The target is a MerR family DNA-binding transcriptional regulator from Nocardiopsaceae.

Target sequence: MERLLTPREASRVLGVDPKTLIRWEGEGRLMSLRTLGGHRRYPRTLVEQLAVPVPPLEEVVSTLRQVHDRALEIGAREEAATIARLMAVLDAEG

Starting antibody Fv, numbered sequentially along each chain: VH: EVQLEQSGAELMKPGASVKISCKATGYSDSGIFIEWIKQRPGHSLEWIGEISLEEGNTYYNEKVKGKVTFTADASSNTAYMQLSSLTSEDSAVYYCARLFVKDNYWGQGTTLTVSS VL: DIELTQSPATLSVTPGDSVSLSCRASQSVDRHLHWYQQKSHESPRLLIKYASYRESGIPSRFSGSGSGTDFTLSINSVETEDFGVYFCQQRNGVSYTFGGGTKLDIK

The predicted pose of the binder on its target:
Amino acid sequence: MERLLTPREASRVLGVDPKTLIRWEGEGRLMSLRTLGGHRRYPRTLVEQLAVPVPPLEEVVSTLRQVHDRALEIGAREEAATIARLMAVLDAEG
Amino acid sequence: EVQLEQSGAELMKPGASVKISCKATGYSDSGIFIEWIKQRPGHSLEWIGEISLEEGNTYYNEKVKGKVTFTADASSNTAYMQLSSLTSEDSAVYYCARLFVKDNYWGQGTTLTVSS
Amino acid sequence: DIELTQSPATLSVTPGDSVSLSCRASQSVDRHLHWYQQKSHESPRLLIKYASYRESGIPSRFSGSGSGTDFTLSINSVETEDFGVYFCQQRNGVSYTFGGGTKLDIK
């Protein structure tokens, strides 16, 4: 099950203040999921991927599937749809 | 280029207080965390805690509660660590560091000697 | 706190030997385990991040492996510039902790 981090937890993993996370999200550097209450949650594997070399495509797709399933579980429907489109693009490329 | 420059060596008497500085230059992001690490001769590295340079958010190792206080000056990108009620157990090299995996840098260290 | 136990404490080798350094965590740290090298009178230098990712500029003779509680730093064909102390660090817990270190001596 993909672990979702609060803004405070993600802030510590990345070593920056929470409002920097919001700015990075607006710049497209990371993605958050929104709960039905509007609270941000950060998939741990996506946060950690900021720190590692580009993983194999197979691993990226596996991560996105897990994040997609978690997004559906918490009601983050728009994010789930975005992830589904991304997975479709990655499959079409090969 | 990212650099962390620490203040110079200190020779202090027991019971005194000391403040060590760590100036960060070359960072393009704001709100970064600076870590503080202690290394006594013959001992391992010990994480003391962290502070963000912009908002001053702090996290302390529970083992240093009441001993250490972090502050930061956002305008100068400088973090400070104050040690109080010094004893010989506080004699060590103190490092500031950025420990983000894509941005890992250490200051040169500040040697603190506490002797009577 | 998560305790990290490094072994051996000291390792004496001849240049050209291959060695493995161990770090064991008291509870799982997943892959949040990092390796540093510290030479005499110097600040620590990051070698391996997230258990197995080599930091830029680190020679390929260094490699890391493991996850959870058992981690290994391997050095193939030790060179004279490699001696010093090696520390593991975890950043999975609330407090970050370091192992006690392994001193690599060249015999």

All structures and outcomes here are computed predictions, and none has been tested by experiment.

Q: Round 1 combines heavy G31I, heavy Y59D and light Y53F. Heavy Gly31 hydrogen-bonds to target Asp17, backbone to backbone. Heavy Tyr59 bonds to target Arg8 and lies against it and Arg12, while light Tyr53 rests on target Val52 and Pro53. How does the variant fare?

A: It ranks far worse, and the starting design remains the parent sequence. No reliable binding pose emerges. Crowding at the glycine or loss of the ring beside the arginines could be responsible, but the three edits cannot be separated.

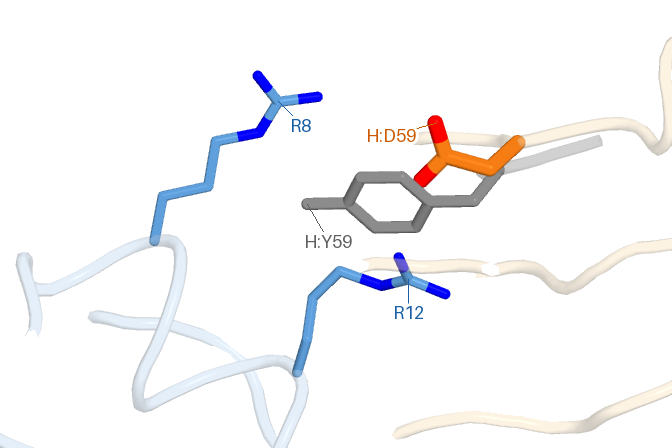
Heavy Y59D is overlaid on the parent's pose near target Arg8 and Arg12, with the old side chain gray, the new one orange and target residues blue. Dashes in these pictures mark polar contacts in a single prediction; only those that persist from model to model count as bonds in the text.

Q: Round 2 makes light N92F and V94P in CDR-L3. Light Asn92 hydrogen-bonds to target Arg44, and the backbone of light Val94 bonds to target Arg12. What happens?

A: The pair comes out ahead in the prediction and joins the parent sequence. Light Pro94 keeps the backbone bond, while light Phe92 only grazes target Arg3 and Arg44. Some contacts disappear, including a salt bridge from heavy Glu55 to target Lys19, so the contacts do not explain the gain. Proline may stiffen the loop in a useful shape, though either edit could be responsible.

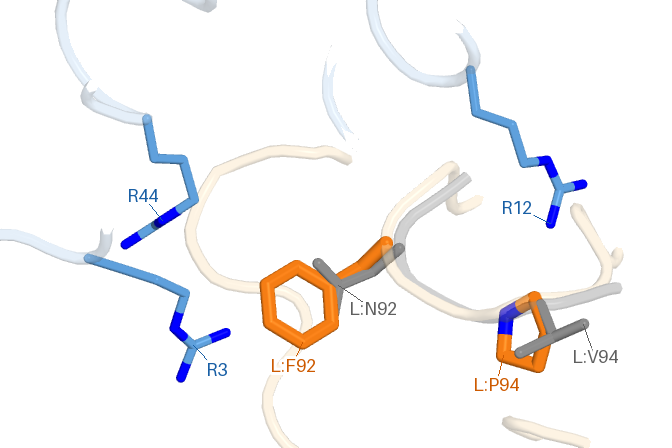
Light V94P and N92F are shown with target Arg3, Arg12 and Arg44.

Q: Round 3 tries light Y53D alone, replacing the CDR-L2 ring that rests on target Val52 and Pro53. What does an aspartate do here?

A: It is expected to reduce affinity sharply, and the antibody can no longer be placed with confidence. A likely reason is that a charged group pays to shed its water beside nonpolar residues that offer nothing in return.

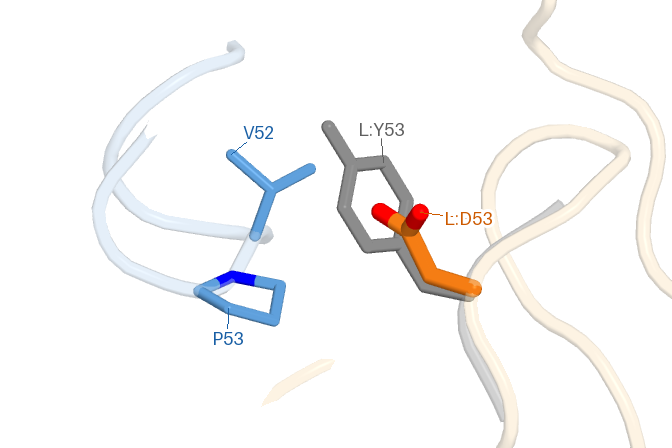
Light Y53D is overlaid on the parent's pose beside target Val52 and Pro53.

Q: Round 4 reverses a CDR-H2 charge with heavy E55R. The glutamate lies against target Asp17 and Lys19, and its backbone bonds to Asp17, leaving two negative charges close together. How does arginine compare?

A: It ranks worse and is dropped. There is no dependable pose to interpret, but arginine may simply exchange repulsion from target Asp17 for repulsion from Lys19.

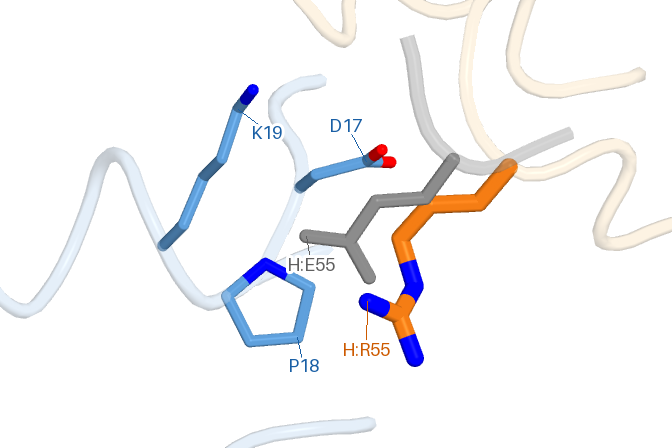
Heavy E55R is shown with target Asp17, Pro18 and Lys19.

Q: Round 5 pairs heavy E55F with light Y50N. Heavy Glu55 sits against target Asp17 and Lys19 as before, and light Tyr50 hydrogen-bonds to target Glu48 and touches Val52. Which way does the prediction move?

A: The modelled interface deteriorates, so neither edit is kept. Heavy Phe55 touches the same neighbours without the backbone bond, and light Asn50 makes no lasting contact. Heavy Glu50 gains a salt bridge to target Arg8, but heavy Asp29 lets go of target Trp24. The lost hydrogen bonds may outweigh the gains.

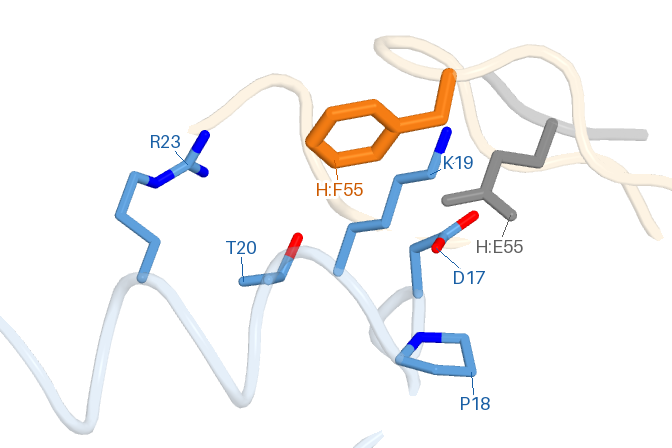
Heavy E55F appears among target Asp17, Pro18, Lys19, Thr20 and Arg23.

Q: Round 6 combines heavy E55R, beside target Asp17 and Lys19, with light Y96W, which replaces a tyrosine hydrogen-bonded to target Arg12. What is the result?

A: The variant is predicted to bind more weakly, and the parent sequence stands. Heavy Arg55 and light Trp96 lie against those same target residues, but neither keeps its predecessor's hydrogen bond. Heavy Asn57 also loses its bond to target Asp17. Packing alone seems a poor substitute for these polar contacts.

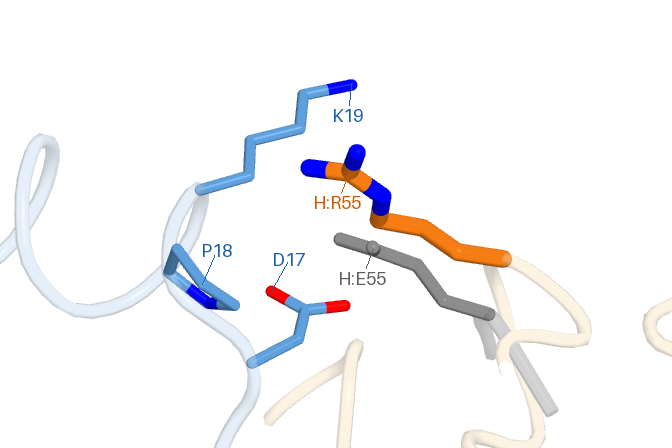
Heavy E55R is drawn beside target Asp17, Pro18 and Lys19.

Q: Round 7 makes heavy F100Y, adding a hydroxyl to the CDR-H3 ring that rests on target Leu14. What is its effect?

A: The modelled interface improves, and the edit is carried forward. Heavy Tyr100 covers target Val13, Leu14 and Gly15, and light Tyr96 gains a bond to the backbone of target Arg12, although heavy Arg98 stops packing against target Gly15. The hydroxyl shows no bond of its own to the target, so it may act by subtly changing how the loops sit.

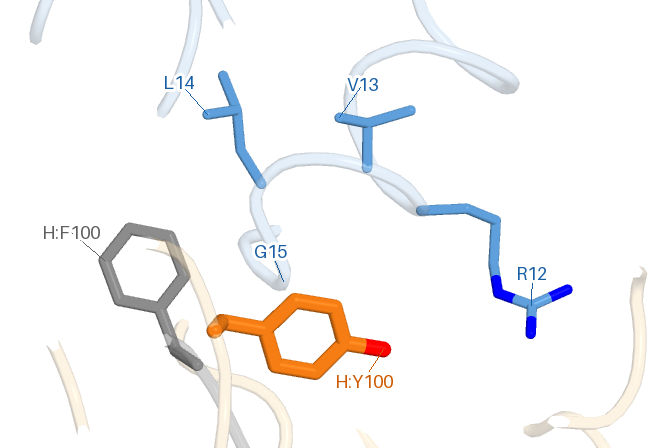
Heavy F100Y is shown with target Arg12, Val13, Leu14 and Gly15.

Q: Round 8 brings heavy R98Q, heavy Y100T and light Y53L. Heavy Arg98 hydrogen-bonds to the backbone of target Leu14 and Gly15, heavy Tyr100 covers target Val13 through Gly15, and light Tyr53 touches target Val52 and Pro53. How do the replacements rank?

A: They fall far behind in the prediction and are discarded, with no trustworthy pose. The shorter CDR-H3 side chains may fail to reach the end of the target helix, though no edit is isolated.

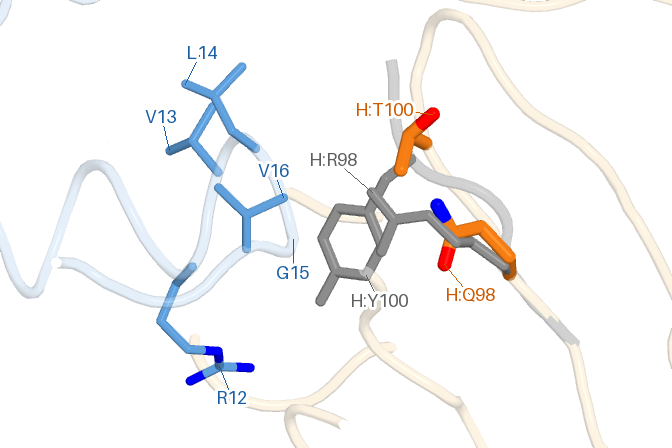
Heavy Y100T and R98Q are overlaid on the parent's pose near target Arg12 through Val16.

Q: Round 9 makes heavy F33G, heavy E50N and light F92W. Heavy Phe33 lies on target Gly15 and Val16 and shares a backbone bond with Gly15. Heavy Glu50 forms a salt bridge with target Arg12, and light Phe92 now rests on target Arg44. What follows?

A: Much weaker binding is predicted, and the parent sequence is unchanged. The pose is too uncertain to read. Removing a packing ring and a charge partner together plausibly undermines the centre of the interface.

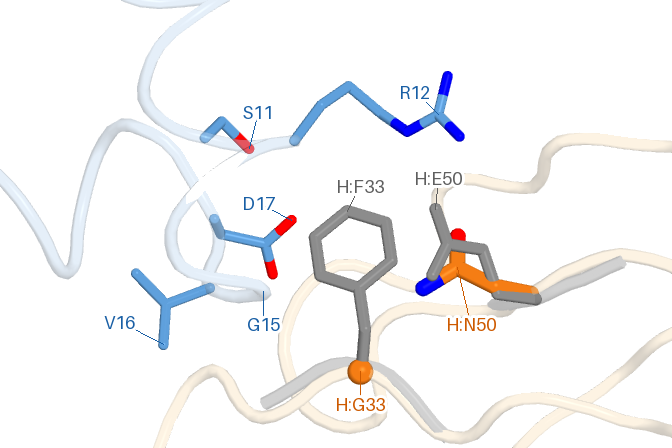
Heavy F33G and E50N are overlaid on the parent's pose with target Ser11, Arg12, Gly15, Val16 and Asp17.

Q: Round 10 tests heavy Y59V alone. In the current parent sequence, this CDR-H2 tyrosine lies against target Arg12. How does valine do?

A: Valine ranks worse and is not adopted. It still touches target Arg12, so the contacts give no clear explanation. A small branched side chain may cover the arginine less well than a flat ring.

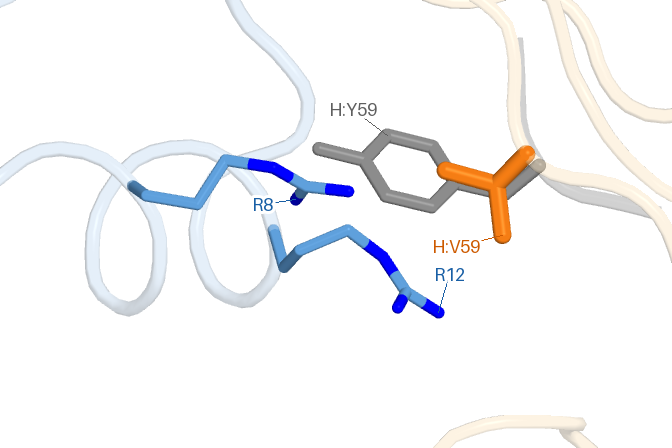
Heavy Y59V is shown with target Arg8 and Arg12.

Q: Round 11 combines heavy G31V, E50D and R98K. The old residues supply, respectively, the backbone bond to target Asp17, the salt bridge to target Arg12, and bonds to the backbone of target Leu14 and Gly15. Where does this variant land?

A: It lands far behind in the prediction, lacks a credible pose and is set aside. Both charges are preserved, which suggests that geometry matters: aspartate is shorter than glutamate, lysine offers fewer hydrogen bonds than arginine, and valine needs more room than glycine. Any of these could contribute.

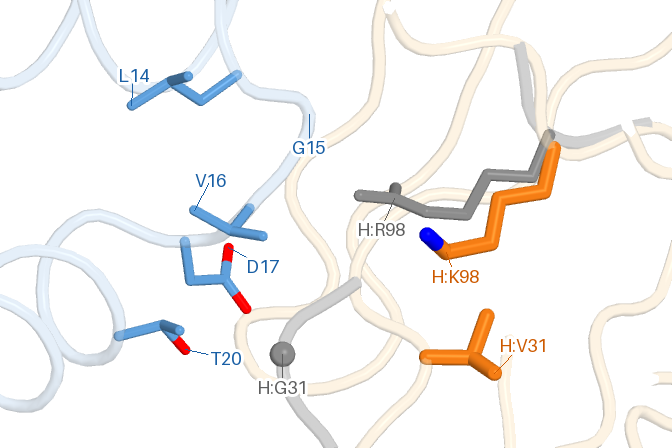
Heavy G31V and R98K are overlaid on the parent's pose near target Leu14 through Asp17 and Thr20.

Q: Round 12 makes heavy D29Q, heavy Y100F and light Y53N. Heavy Asp29 touches and hydrogen-bonds to target Trp24 and forms a salt bridge with target Arg29. Heavy Tyr100 covers target Val13 through Gly15, and light Tyr53 meets target Val52 and Pro53. What is the outcome?

A: The modelled interface deteriorates greatly, so the parent sequence stays. Heavy Gln29 holds target Trp24 but loses the salt bridge, and light Asn53 only brushes target Val52. Heavy Phe100 keeps the tyrosine's packing partners, yet light Tyr96 loses its bond to the backbone of target Arg12. A salt bridge from heavy Glu54 to target Arg23 also goes. Several losses probably add up.

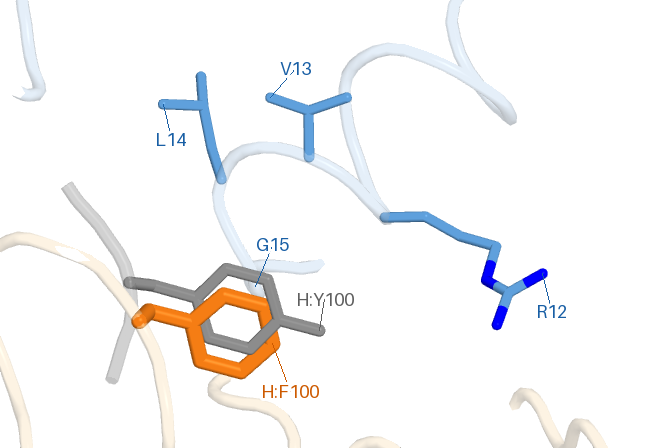
Heavy Y100F is drawn against target Arg12, Val13, Leu14 and Gly15.

Q: Round 13 pairs heavy G31L with heavy N57H. Both old residues hydrogen-bond to target Asp17, the glycine through its backbone. How does the pair perform?

A: It ranks far worse and is not kept. The antibody adopts a different pose, in which heavy Leu31 has no stable contact and heavy His57 bonds to target Glu9. Every variant that enlarges heavy Gly31 has fared badly, suggesting a tight fit, although each carries other edits.

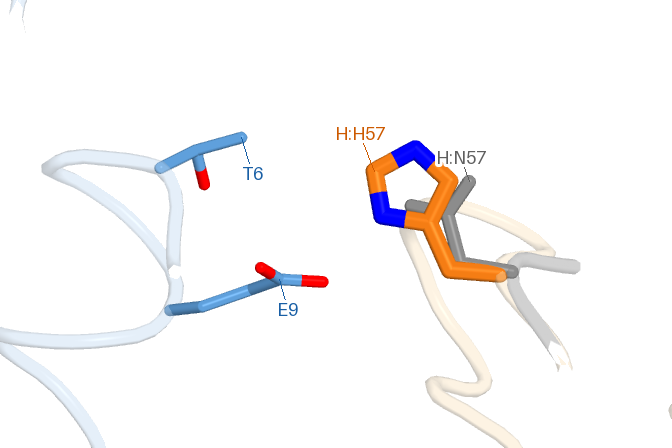
Heavy N57H is shown near target Thr6 and Glu9, with the old binder laid onto the new pose.

Q: Round 14 combines heavy E54R, heavy Y59V and light Y53P. Heavy Glu54 forms a salt bridge with target Arg23 but sits near the like charge of target Asp17. Heavy Tyr59 touches target Arg12, and light Tyr53 touches target Val52 and Pro53. What does the prediction say?

A: The combination is expected to enhance affinity, and all three edits enter the parent sequence. Heavy Arg54 forms a salt bridge with target Asp17, bonds to Thr20 and lies against Lys19 despite their shared charge. Heavy Val59 still touches target Arg12, while light Pro53 has no persistent contact. Heavy Asp29 switches from target Trp24 and Arg29 to Arg23.

Turning repulsion into attraction at target Asp17 is a plausible explanation, especially as heavy Y59V alone ranks worse, but E54R is not tested separately. The packing of light Tyr53 appears dispensable in this setting.

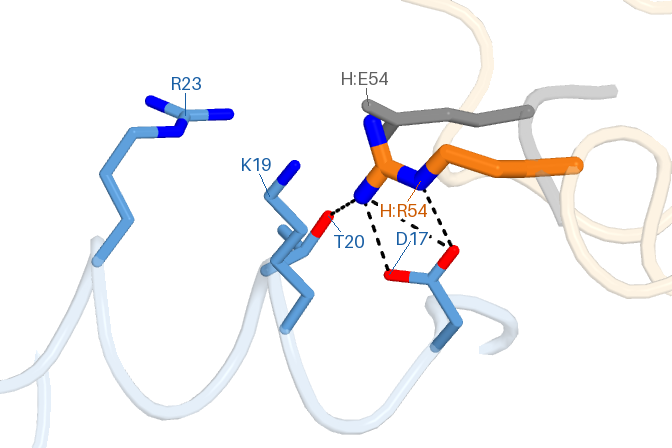
Heavy E54R is shown with target Asp17, Lys19, Thr20 and Arg23.

Q: Round 15 tries light F92W alone. In the new parent sequence, light Phe92 has no consistent contact with the target. What does a larger ring do?

A: The ranking is essentially unchanged, and the parent sequence is retained. Light Trp92 reaches target Arg44, but that contact seems to add little.

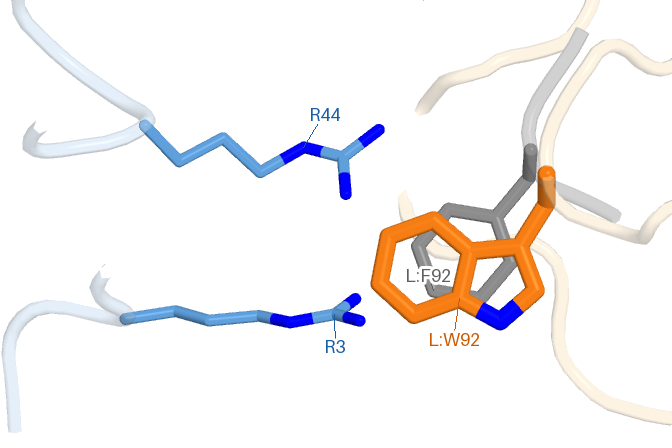
Light F92W is shown with target Arg3 and Arg44.

The best design overall comes from round 14: VH: EVQLEQSGAELMKPGASVKISCKATGYSDSGIFIEWIKQRPGHSLEWIGEISLREGNTVYNEKVKGKVTFTADASSNTAYMQLSSLTSEDSAVYYCARLYVKDNYWGQGTTLTVSS VL: DIELTQSPATLSVTPGDSVSLSCRASQSVDRHLHWYQQKSHESPRLLIKYASPRESGIPSRFSGSGSGTDFTLSINSVETEDFGVYFCQQRFGPSYTFGGGTKLDIK

It carries heavy E54R, Y59V and F100Y with light Y53P, N92F and V94P. It ranks far better than the start, and its interface is predicted with moderate confidence.

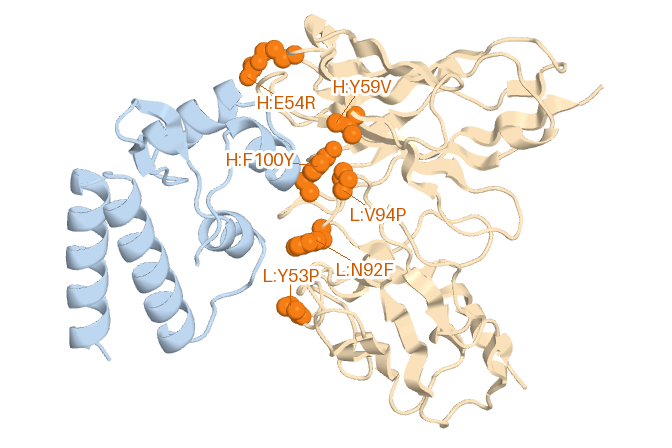
The whole final complex shows the target in pale blue and the binder in pale orange, with side chains that differ from the start as orange spheres.

The predictions favor a binder that grips target Arg12 through Asp17, where a helix ends in a loop. Heavy Gly31, Phe33 and Arg98 bond to the backbone there, suggesting a need for a tiny residue, a packing ring and a long hydrogen-bond donor, respectively. Tyrosine is preferred to phenylalanine at heavy 100. Target Arg12 is held by an acid at heavy 50, a tyrosine at light 96 and the backbone of light Pro94. Around target Asp17, the favored arrangement is arginine at heavy 54 with glutamate kept at heavy 55, while an acid at heavy 29 pairs with a target arginine.

The predictions disfavor arginine at heavy 55 and aspartate at light 53, each tested alone. Valine at heavy 59 also falls behind by itself, despite appearing in the best design. Bulk at heavy 31 and shorter side chains at heavy 33, 50, 98 and 100 look best avoided too, though that evidence comes from combined edits.